The surface this nanobody covers on its target, a nucleotidyltransferase domain-containing protein from Bacteroidota, spans a helix bearing tryptophans, a short strand, and the loops and helical turns nearby.

Target sequence: MNNIISSNIEKIRLFFEMHKIERAFIFGSAVTGEFNEESDLDFLVRFQPDLDPLEKGELWWNLHDKLRDFFNREIDIVTENSLKNPYFIEELNETKELIYEKQD

Starting nanobody: DVQLVESGGGLVQPGGSLRLSCAASGRTFSLDVMGWFRQAPGKEREFIGAILWIPGPKYYALSEYGRFTISRDNSKNTLYLQMNSLRPEDTAVYYCAASETLPRNRALLYRYWGQGTLVTVSS

A model of the two together, with the target as the first chain:
């Protein structure tokens, strides 16, 4: 797990819990080892089921702002249900690392 | 389906301003996000910003550039890009895009695209 994530893991998990995230992964440069001060942080998330579209959109937007402010860098949050491009899905499956899963 | 038509491009001097419009029609009630991209000659398509399209009491927009402001008019089903303090490097074709999901800055996750409108910033 990349040090920027592992050093902040408890606060990141709190952000996810407060935004109704069921599970989350990091992917991209933070996993592949080409990560530097200019790199984006890429998250793949799944929201809890049965959220209405407006609530989900607002939570997604607020989570993005919280993470961007916390890390002081560009943040990308991709939802699991938006994945349709097979090449992008393959990249995610090869690089993703689980960082949060809500306890039942 | 959704149709997007950009307008408002043209020639402007450095330091000038332009407002681009994107008229959306069709099944627009299904859209979650709309956004703006641009592509300069010989460059990859670049994300400018996005707005939450789902109707609600709060305004949620992101612009990667302080000189640029993204807004919408729900009564006209229209997305806007206000560009101020324009520079020659802002010369590009500007594209409106829309998604039924939450794509952020990833162009591949936007399903609907307009034809583009050319903005030229030159002395």
């Amino acid at each position: 797990m990349n040090n920027i994530i592992s050093s902040n893991i408890e606060k990141i998990r709190l952000f996810f819990e407060m935004h109704k995230i069921e599970r989350a992964f990091i992917f991209g440069s933070a996993v592949t080892g080409e990560f530097n001060e200019e790199s984006d942080l890429d998250f793949l998330v799944r929201f809890q089921p049965d959220l209405d579209p407006l609530e989900k959109g607002e939570l997604w937007w607020n989570l993005h702002d919280k993470l961007r402010d916390f890390f002081n860098r560009e943040i990308d949050i991709v939802t699991e249900n938006s994945l349709k491009n097979p090449y992008f899905i393959e990249e995610l499956n090869e690089t993703k690392e689980l960082i949060y899963e809500k306890q039942d | 389906d959704v149709q997007l038509v950009e307008s408002g491009g043209g020639l402007v001097q450095p330091g000038g301003s332009l407002r681009l419009s994107c008229a959306a029609s069709g099944r627009t009630f299904s859209l979650d996000v709309m956004g703006w991209f641009r592509q300069a000659p010989g460059k990859e398509r670049e994300f400018i910003g996005a707005i939450l399209w789902i109707p609600g009491p709060k305004y949620y927009a992101l612009s990667e550039y302080g000189r640029f402001t993204i807004s919408r008019d729900n009564s006209k089903n229209t997305l806007y890009l206000q560009m101020n303090s324009l520079r020659p490097e802002d010369t590009a074709v500007y594209y409106c895009a829309a998604s039924e999901t939450l794509p952020r800055n990833r162009a591949l996750l936007y399903r609907y695209w307009g034809q583009g409108t050319l903005v030229t910033v030159s002395s």

All structures and effects on binding here are computed predictions rather than measurements. Numbering runs sequentially along each chain, not by an antibody scheme. Every substitution is in the nanobody, and each mutant is built from and compared with the incumbent, the best design so far.

What happens to binding with tyrosine in place of Leu52 and isoleucine in place of Leu109?

Prediction: It gets much weaker. In the incumbent, Leu52 of CDR2 rests against target Gly57 and Trp61, and Leu109 of CDR3 against target Val78 and Phe88. The mutant cannot be placed reliably. A larger ring or different branching may fit these patches poorly, but either substitution could be responsible.

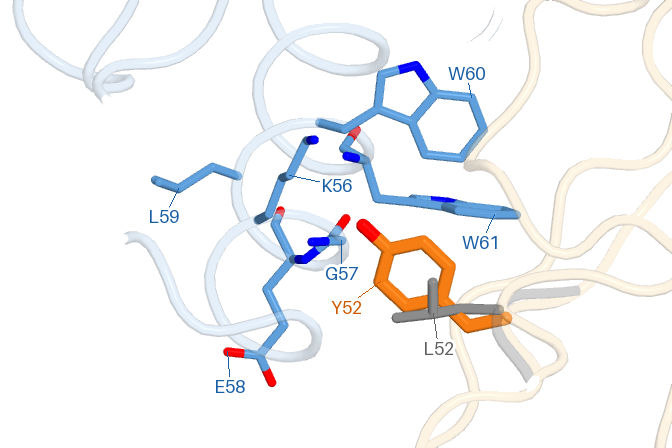
Tyrosine in place of Leu52, overlaid on the incumbent's pose near target Gly57 and Trp61, with the old side chain gray, the new one orange and target residues blue. The close-ups each come from a single predicted structure, whose polar contacts are dashed; the discussion ignores those that don't recur across predictions.

Is binding lost with valine in place of both Ile54 and Arg106?

Prediction: Yes, it declines steeply, leaving no dependable pose. Ile54 in CDR2 normally meets target Pro53 and Leu54, while Arg106 in CDR3 lies against target Phe27 and Phe88 and forms salt bridges with target Asp42 and Asp76. Valine shortens both side chains, and the two effects cannot be separated.

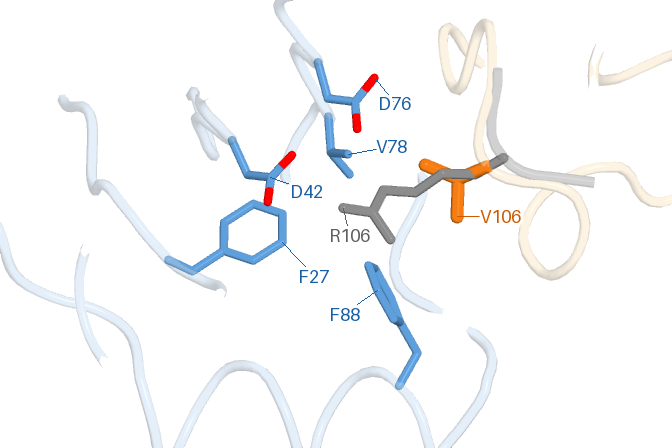
Valine in place of Arg106, near target Phe27, Asp42, Asp76 and Phe88.

Up, down, or flat: where does binding go with proline in place of Asn105 and phenylalanine in place of Leu109?

Prediction: Far down. Asn105 in CDR3 only grazes target Asp76, whereas Leu109 sits on target Val78 and Phe88. Proline might constrain the loop, or phenylalanine crowd that patch, but there is no trustworthy complex to check.

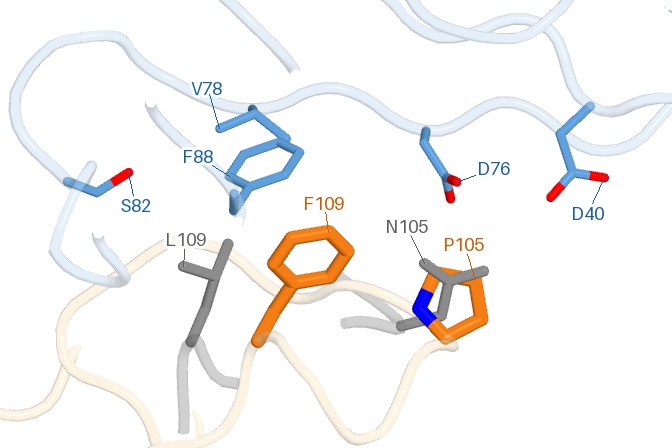
Phenylalanine in place of Leu109 and proline in place of Asn105, with target Asp76, Val78 and Phe88.

Before glycine in place of Leu108 goes on the order sheet, does it hurt binding?

Prediction: Yes, binding suffers badly, and the nanobody's placement becomes uncertain. Leu108 in CDR3 merely brushes target Asn85, so its contacts do not explain the loss. It may help hold the loop in shape.

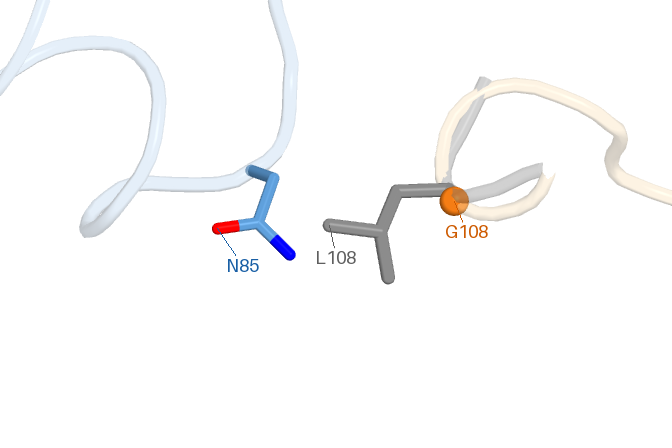
Glycine in place of Leu108, overlaid on the incumbent's pose beside target Asn85.

What happens if we go with methionine in place of Ala50, arginine in place of Ile51 and lysine in place of Arg104?

Prediction: Binding weakens greatly. The two CDR2 residues have only glancing contact with target Trp61. Arg104 in CDR3 leans on target Trp60 and hydrogen-bonds to target His64, close to the like charge of target Arg68. The mutant has no convincing pose, and no single substitution can be blamed.

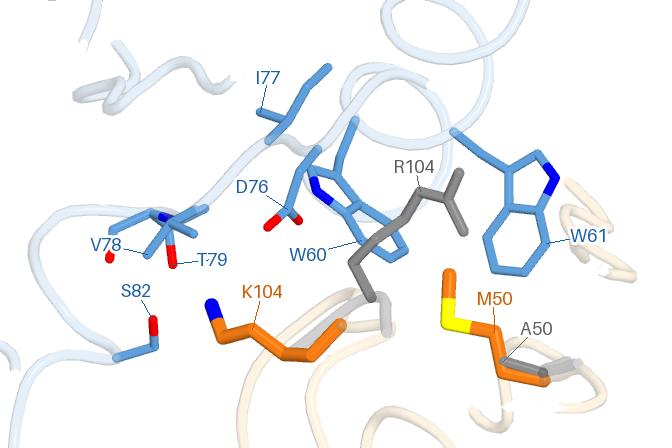
Lysine in place of Arg104 and methionine in place of Ala50, overlaid on the incumbent's pose near target Trp60, Trp61 and Asp76.

Is binding lost with glycine in place of Thr101, phenylalanine in place of Leu102 and arginine in place of Asn105?

Prediction: No, it improves, and this CDR3 mutant becomes the incumbent. Arg105 makes a salt bridge with target Asp40, where asparagine offered little contact. Phe102 covers the same target residues as leucine (Lys56, Gly57, Trp60 and Thr79) and adds a backbone hydrogen bond to the last. Gly101 gives up threonine's packing against target Ser82, while nanobody Tyr60 gains a hydrogen bond to target Glu58. The new charge pair may help, though this mutant does not isolate it.

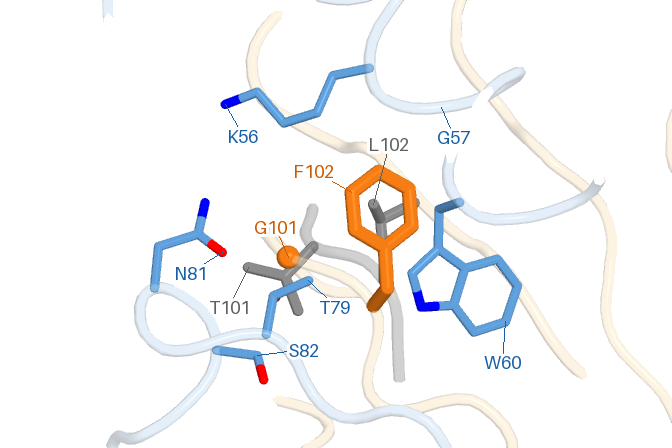
Phenylalanine in place of Leu102 and glycine in place of Thr101, with target Trp60, Thr79 and Ser82.

Up, down, or flat: binding with serine in place of Arg104 and leucine in place of Arg106?

Prediction: About flat, so the incumbent stays. Ser104 trades contacts with target Trp60, His64 and Ile75 for a hydrogen bond to target Asp76, removing a positive charge near target Arg68. Leu106 keeps target Phe27 but loses the salt bridges. The pose shifts and CDR2 loses some packing, so gains and losses may cancel.

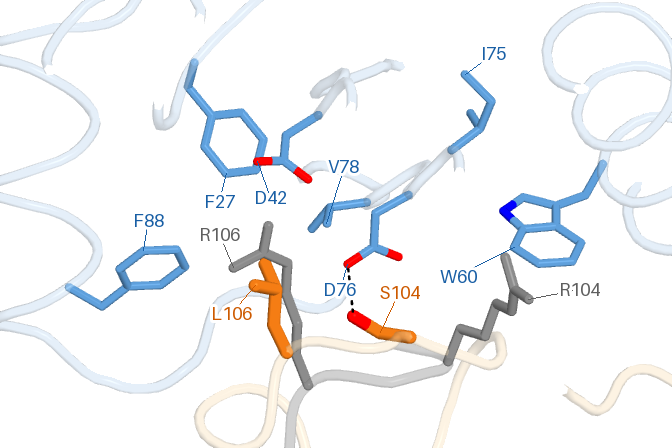
Leucine in place of Arg106 and serine in place of Arg104, with target Phe27, Trp60 and Asp76.

Before we order methionine in place of Phe102 and threonine in place of Arg106, does the pair hurt binding?

Prediction: Yes, severely, and no reliable complex emerges. The ring against target Trp60 and the salt bridges to target Asp42 and Asp76 are removed together. The previous mutant holds level without Arg106, so the lost charge may not be the whole explanation.

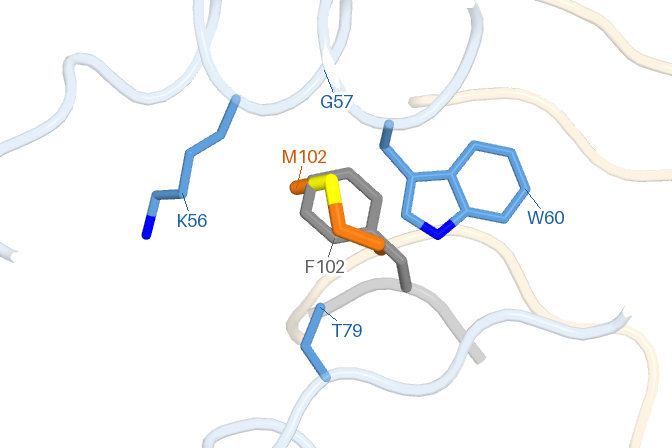
Methionine in place of Phe102, among target Lys56, Gly57, Trp60 and Thr79.

What happens to binding with valine in place of Phe102 and glycine in place of Arg105?

Prediction: It falls sharply, with no settled pose. Short, branched valine may underfill the space by target Trp60 and Thr79, and glycine cannot keep the salt bridge to target Asp40. Either or both could matter.

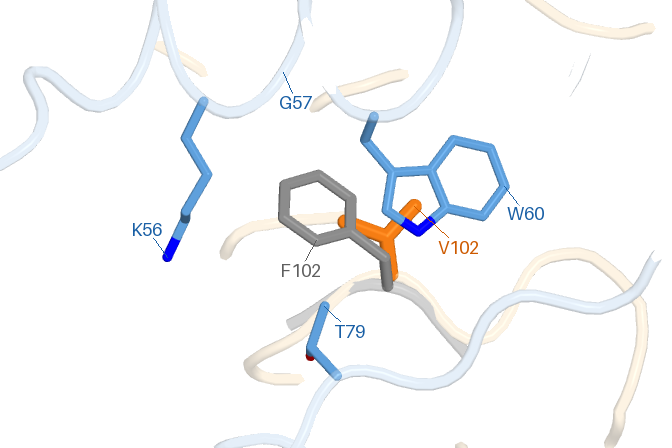
Valine in place of Phe102, among target Lys56, Gly57, Trp60 and Thr79.

Is binding lost with threonine in place of Gly101 and leucine in place of Phe102?

Prediction: No, it strengthens, making this the incumbent. Thr101 packs against target Asn81 and Ser82 and hydrogen-bonds to the serine, both of which glycine hardly reaches. Leu102 covers the same patch as phenylalanine. Nanobody Arg104 gains a salt bridge to target Asp65 and loses its bond to the backbone of target Ile75. This design differs from the start only by Arg105, so that substitution earns the predicted gain over the start.

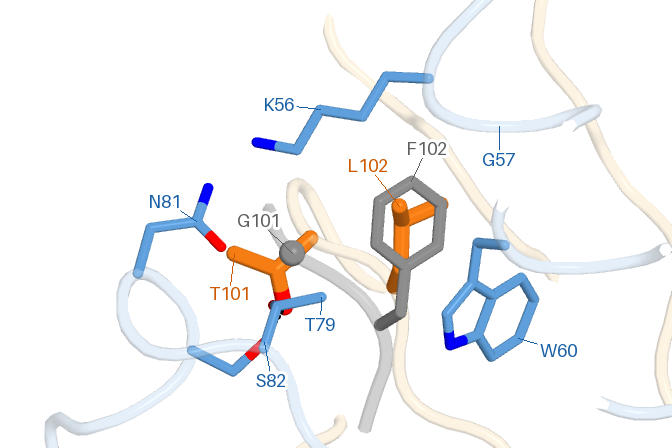
Leucine in place of Phe102 and threonine in place of Gly101, with target Trp60, Asn81 and Ser82.

Up, down, or flat: binding with methionine in place of Pro57 and lysine in place of Arg105?

Prediction: Down by a lot, with no credible placement. Pro57 in CDR2 only skims target Leu54, and Arg105 pairs with target Glu74 in this incumbent. Lysine preserves the charge, so losing proline's rigidity is a plausible cause, but it is not tested alone.

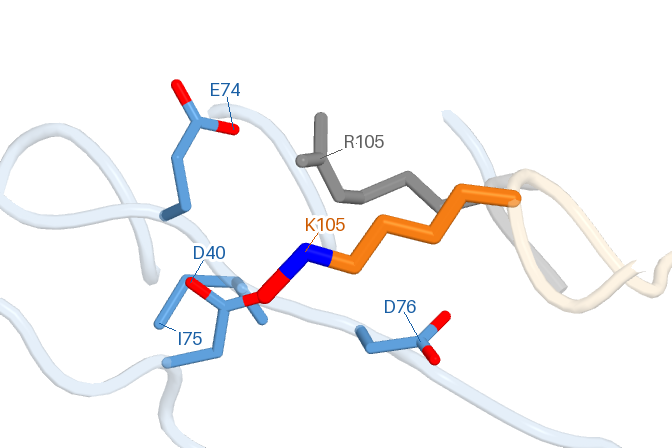
Lysine in place of Arg105, near target Asp40, Glu74 and Asp76.

Before asparagine in place of Leu52 goes on the order sheet, does it hurt binding?

Prediction: Yes, greatly, and the pose becomes uncertain. Leu52 lies over target Gly57 and Trp61. Asparagine is similar in size but polar, which suggests that this stretch of helix favors a nonpolar partner.

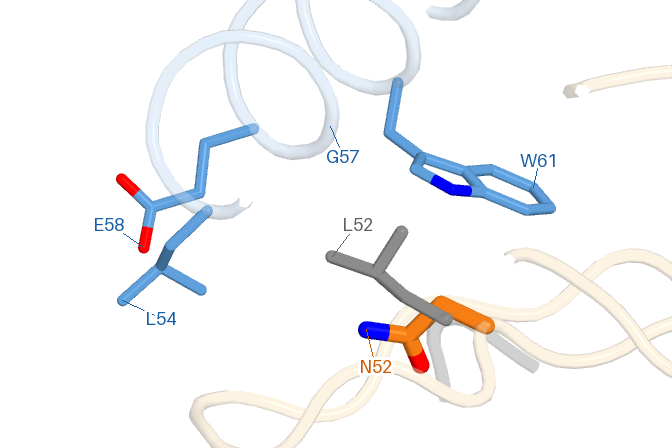
Asparagine in place of Leu52, beside target Gly57 and Trp61.

What happens with glutamine in place of Thr101, valine in place of Leu102 and methionine in place of Pro103?

Prediction: Binding gets far weaker, and the complex cannot be modelled with confidence. The substitutions replace the threonine bonded to target Ser82, shorten the side chain against target Trp60, and remove a proline that makes little contact but may shape CDR3. Both mutants with valine at 102 fare poorly, though neither isolates it.

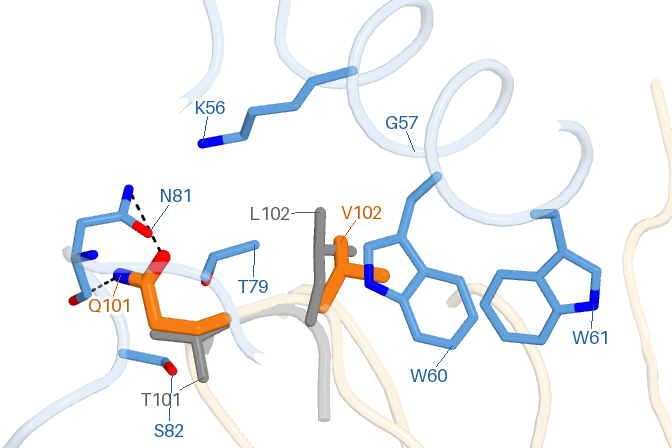
Valine in place of Leu102 and glutamine in place of Thr101, with target Trp60, Thr79 and Ser82.

Is binding lost with glycine in place of Arg104?

Prediction: No, it improves greatly, and the mutant takes over as incumbent. Arginine contacts target Trp60, His64 and Asp65, but also sits near positively charged target Arg68. Glycine makes scarcely any contact. Nanobody Val33 and Ala50 now reach target Trp61, and Leu102 forms a backbone-to-backbone hydrogen bond with target Thr79, although some packing on target Gly57 and Asp76 goes. Removing bulk and repulsion probably lets the surrounding interface settle better.

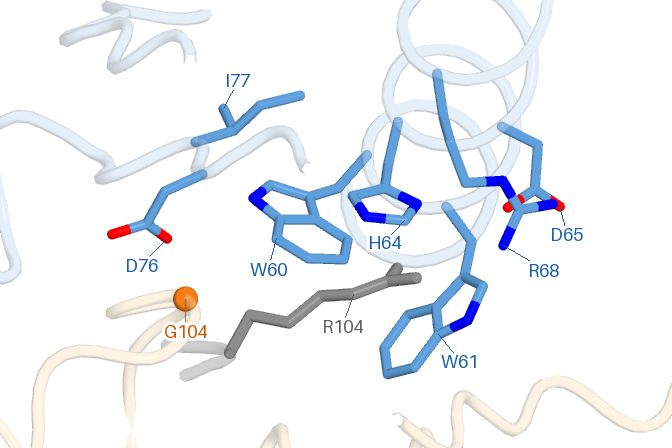
Glycine in place of Arg104, with target Trp60, His64, Asp65 and Arg68.

Up, down, or flat: binding with lysine in place of Arg105 and serine in place of Arg106?

Prediction: Up, and both substitutions carry forward. Lys105 keeps arginine's contacts with target Asp76, adding a salt bridge to target Glu74 and a hydrogen bond to the backbone of target Ile75. Ser106 gives up the salt bridges and target Phe27, but hydrogen-bonds to target Asp76 and stays against target Phe88. Nanobody Leu109 also reaches target Leu83, while Val33 leaves target Trp61. Together, the pair seems to fit the strand better.

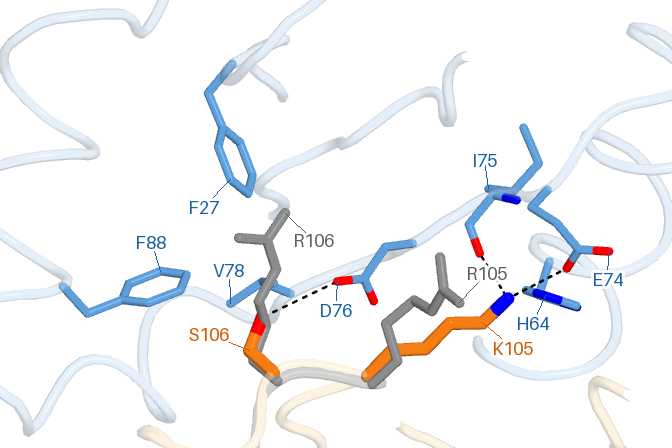
Lysine in place of Arg105 and serine in place of Arg106, with target Glu74, Ile75, Asp76 and Phe88.

Before we order isoleucine in place of Pro55 and arginine in place of Leu102, do they hurt binding?

Prediction: Yes, markedly, despite some new contacts. Ile55 in CDR2 meets target Leu54, Gly57 and Glu58, where proline only grazes the first, and nanobody Lys105 gains a salt bridge to target Asp40. Arg102 keeps the backbone bonds but loses target Lys56, perhaps through charge repulsion. Nanobody Ala50, Tyr60 and Leu62 also lose packing along the helix, which may outweigh the additions.

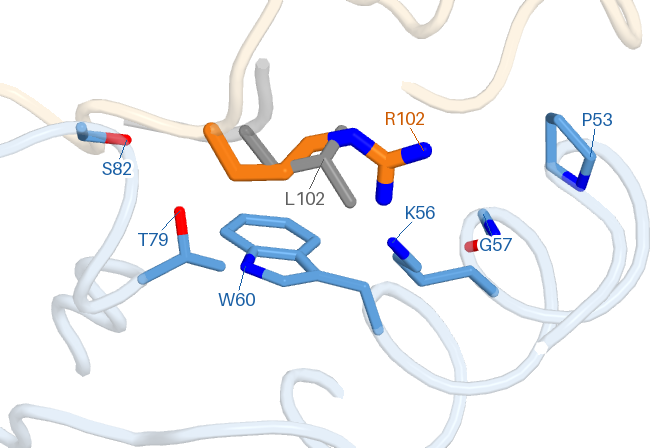
Arginine in place of Leu102, near target Lys56, Trp60 and Thr79.

What happens to binding with glycine in place of both Pro55 and Thr101?

Prediction: It gets much weaker. Neither glycine holds a lasting contact, so threonine's grip on target Asn81 and Ser82 disappears. Nanobody Ala50 and Leu52 leave target Trp61, and Leu102 loses its backbone pairing with target Thr79. Extra flexibility in either loop may spread the damage.

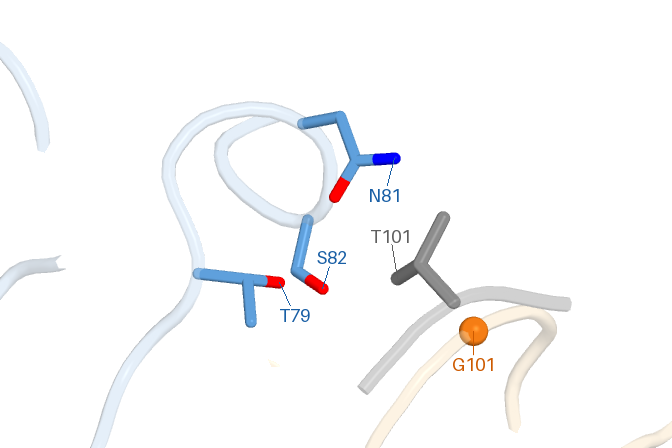
Glycine in place of Thr101, beside target Thr79, Asn81 and Ser82.

Is binding lost with asparagine in place of both Leu102 and Pro103?

Prediction: Yes, it declines heavily, and no pose can be trusted. Leu102 nestles among target Lys56, Trp60 and Thr79, while Pro103 lightly touches the strand. A polar amide probably suits the leucine's site poorly, and losing proline may loosen the loop.

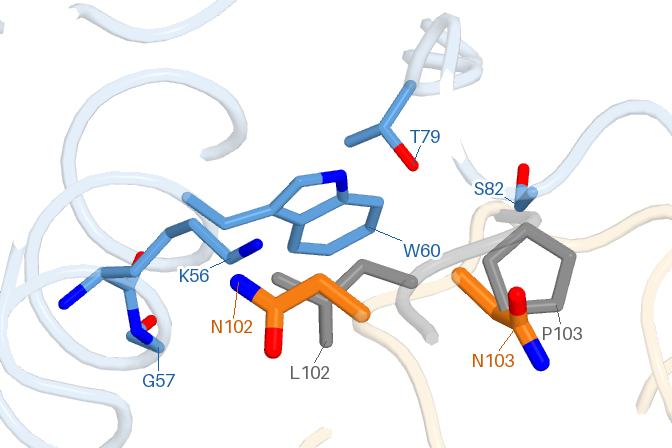
Asparagine in place of Leu102 and Pro103, with target Lys56, Trp60 and Thr79.

The best design overall has glycine in place of the starting Arg104, lysine in place of Asn105 and serine in place of Arg106. It is predicted to bind far better than the start, with a confidently modelled interface.

Its sequence: DVQLVESGGGLVQPGGSLRLSCAASGRTFSLDVMGWFRQAPGKEREFIGAILWIPGPKYYALSEYGRFTISRDNSKNTLYLQMNSLRPEDTAVYYCAASETLPGKSALLYRYWGQGTLVTVSS

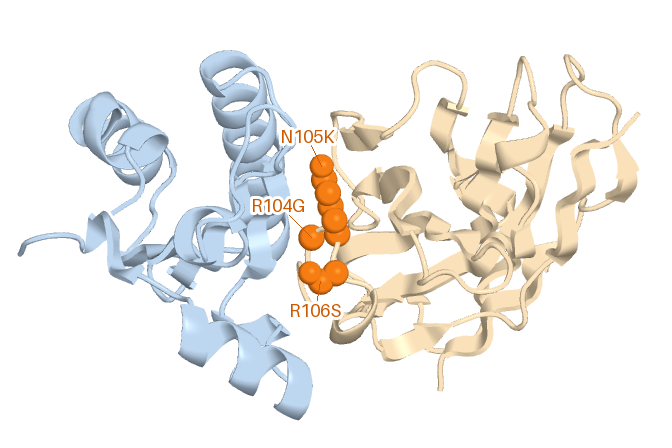
The whole final complex, with the target pale blue, the nanobody pale orange and side chains that differ from the start as orange spheres.

Against the target's helix, the predictions favor nonpolar and aromatic cover: nanobody Ala50, Leu52, Tyr60 and Leu62 around target Trp61, and Ile54 on target Pro53 and Leu54. In CDR3 they favor threonine at 101 to hydrogen-bond with target Ser82, and leucine at 102 to pack against target Trp60 while its backbone pairs with target Thr79. Phenylalanine at 102 appears tolerated. Leucines at 108 and 109 cover target Phe88.

Between those hydrophobic anchors, the preferred loop has glycine at 104, a positive side chain at 105 facing the target's acidic residues, and, alongside Lys105, a small hydrogen-bonding serine at 106 for target Asp76.

The clearest things the predictions disfavor, each tested alone, are polar asparagine at 52, glycine at 108 and bulky arginine at 104, however useful that arginine's own contacts look. Mutants that put valine, asparagine, methionine or arginine at 102, replace Leu109, or remove the prolines at 55, 57 or 103 are also predicted to bind much worse, although accompanying substitutions leave the individual blame uncertain.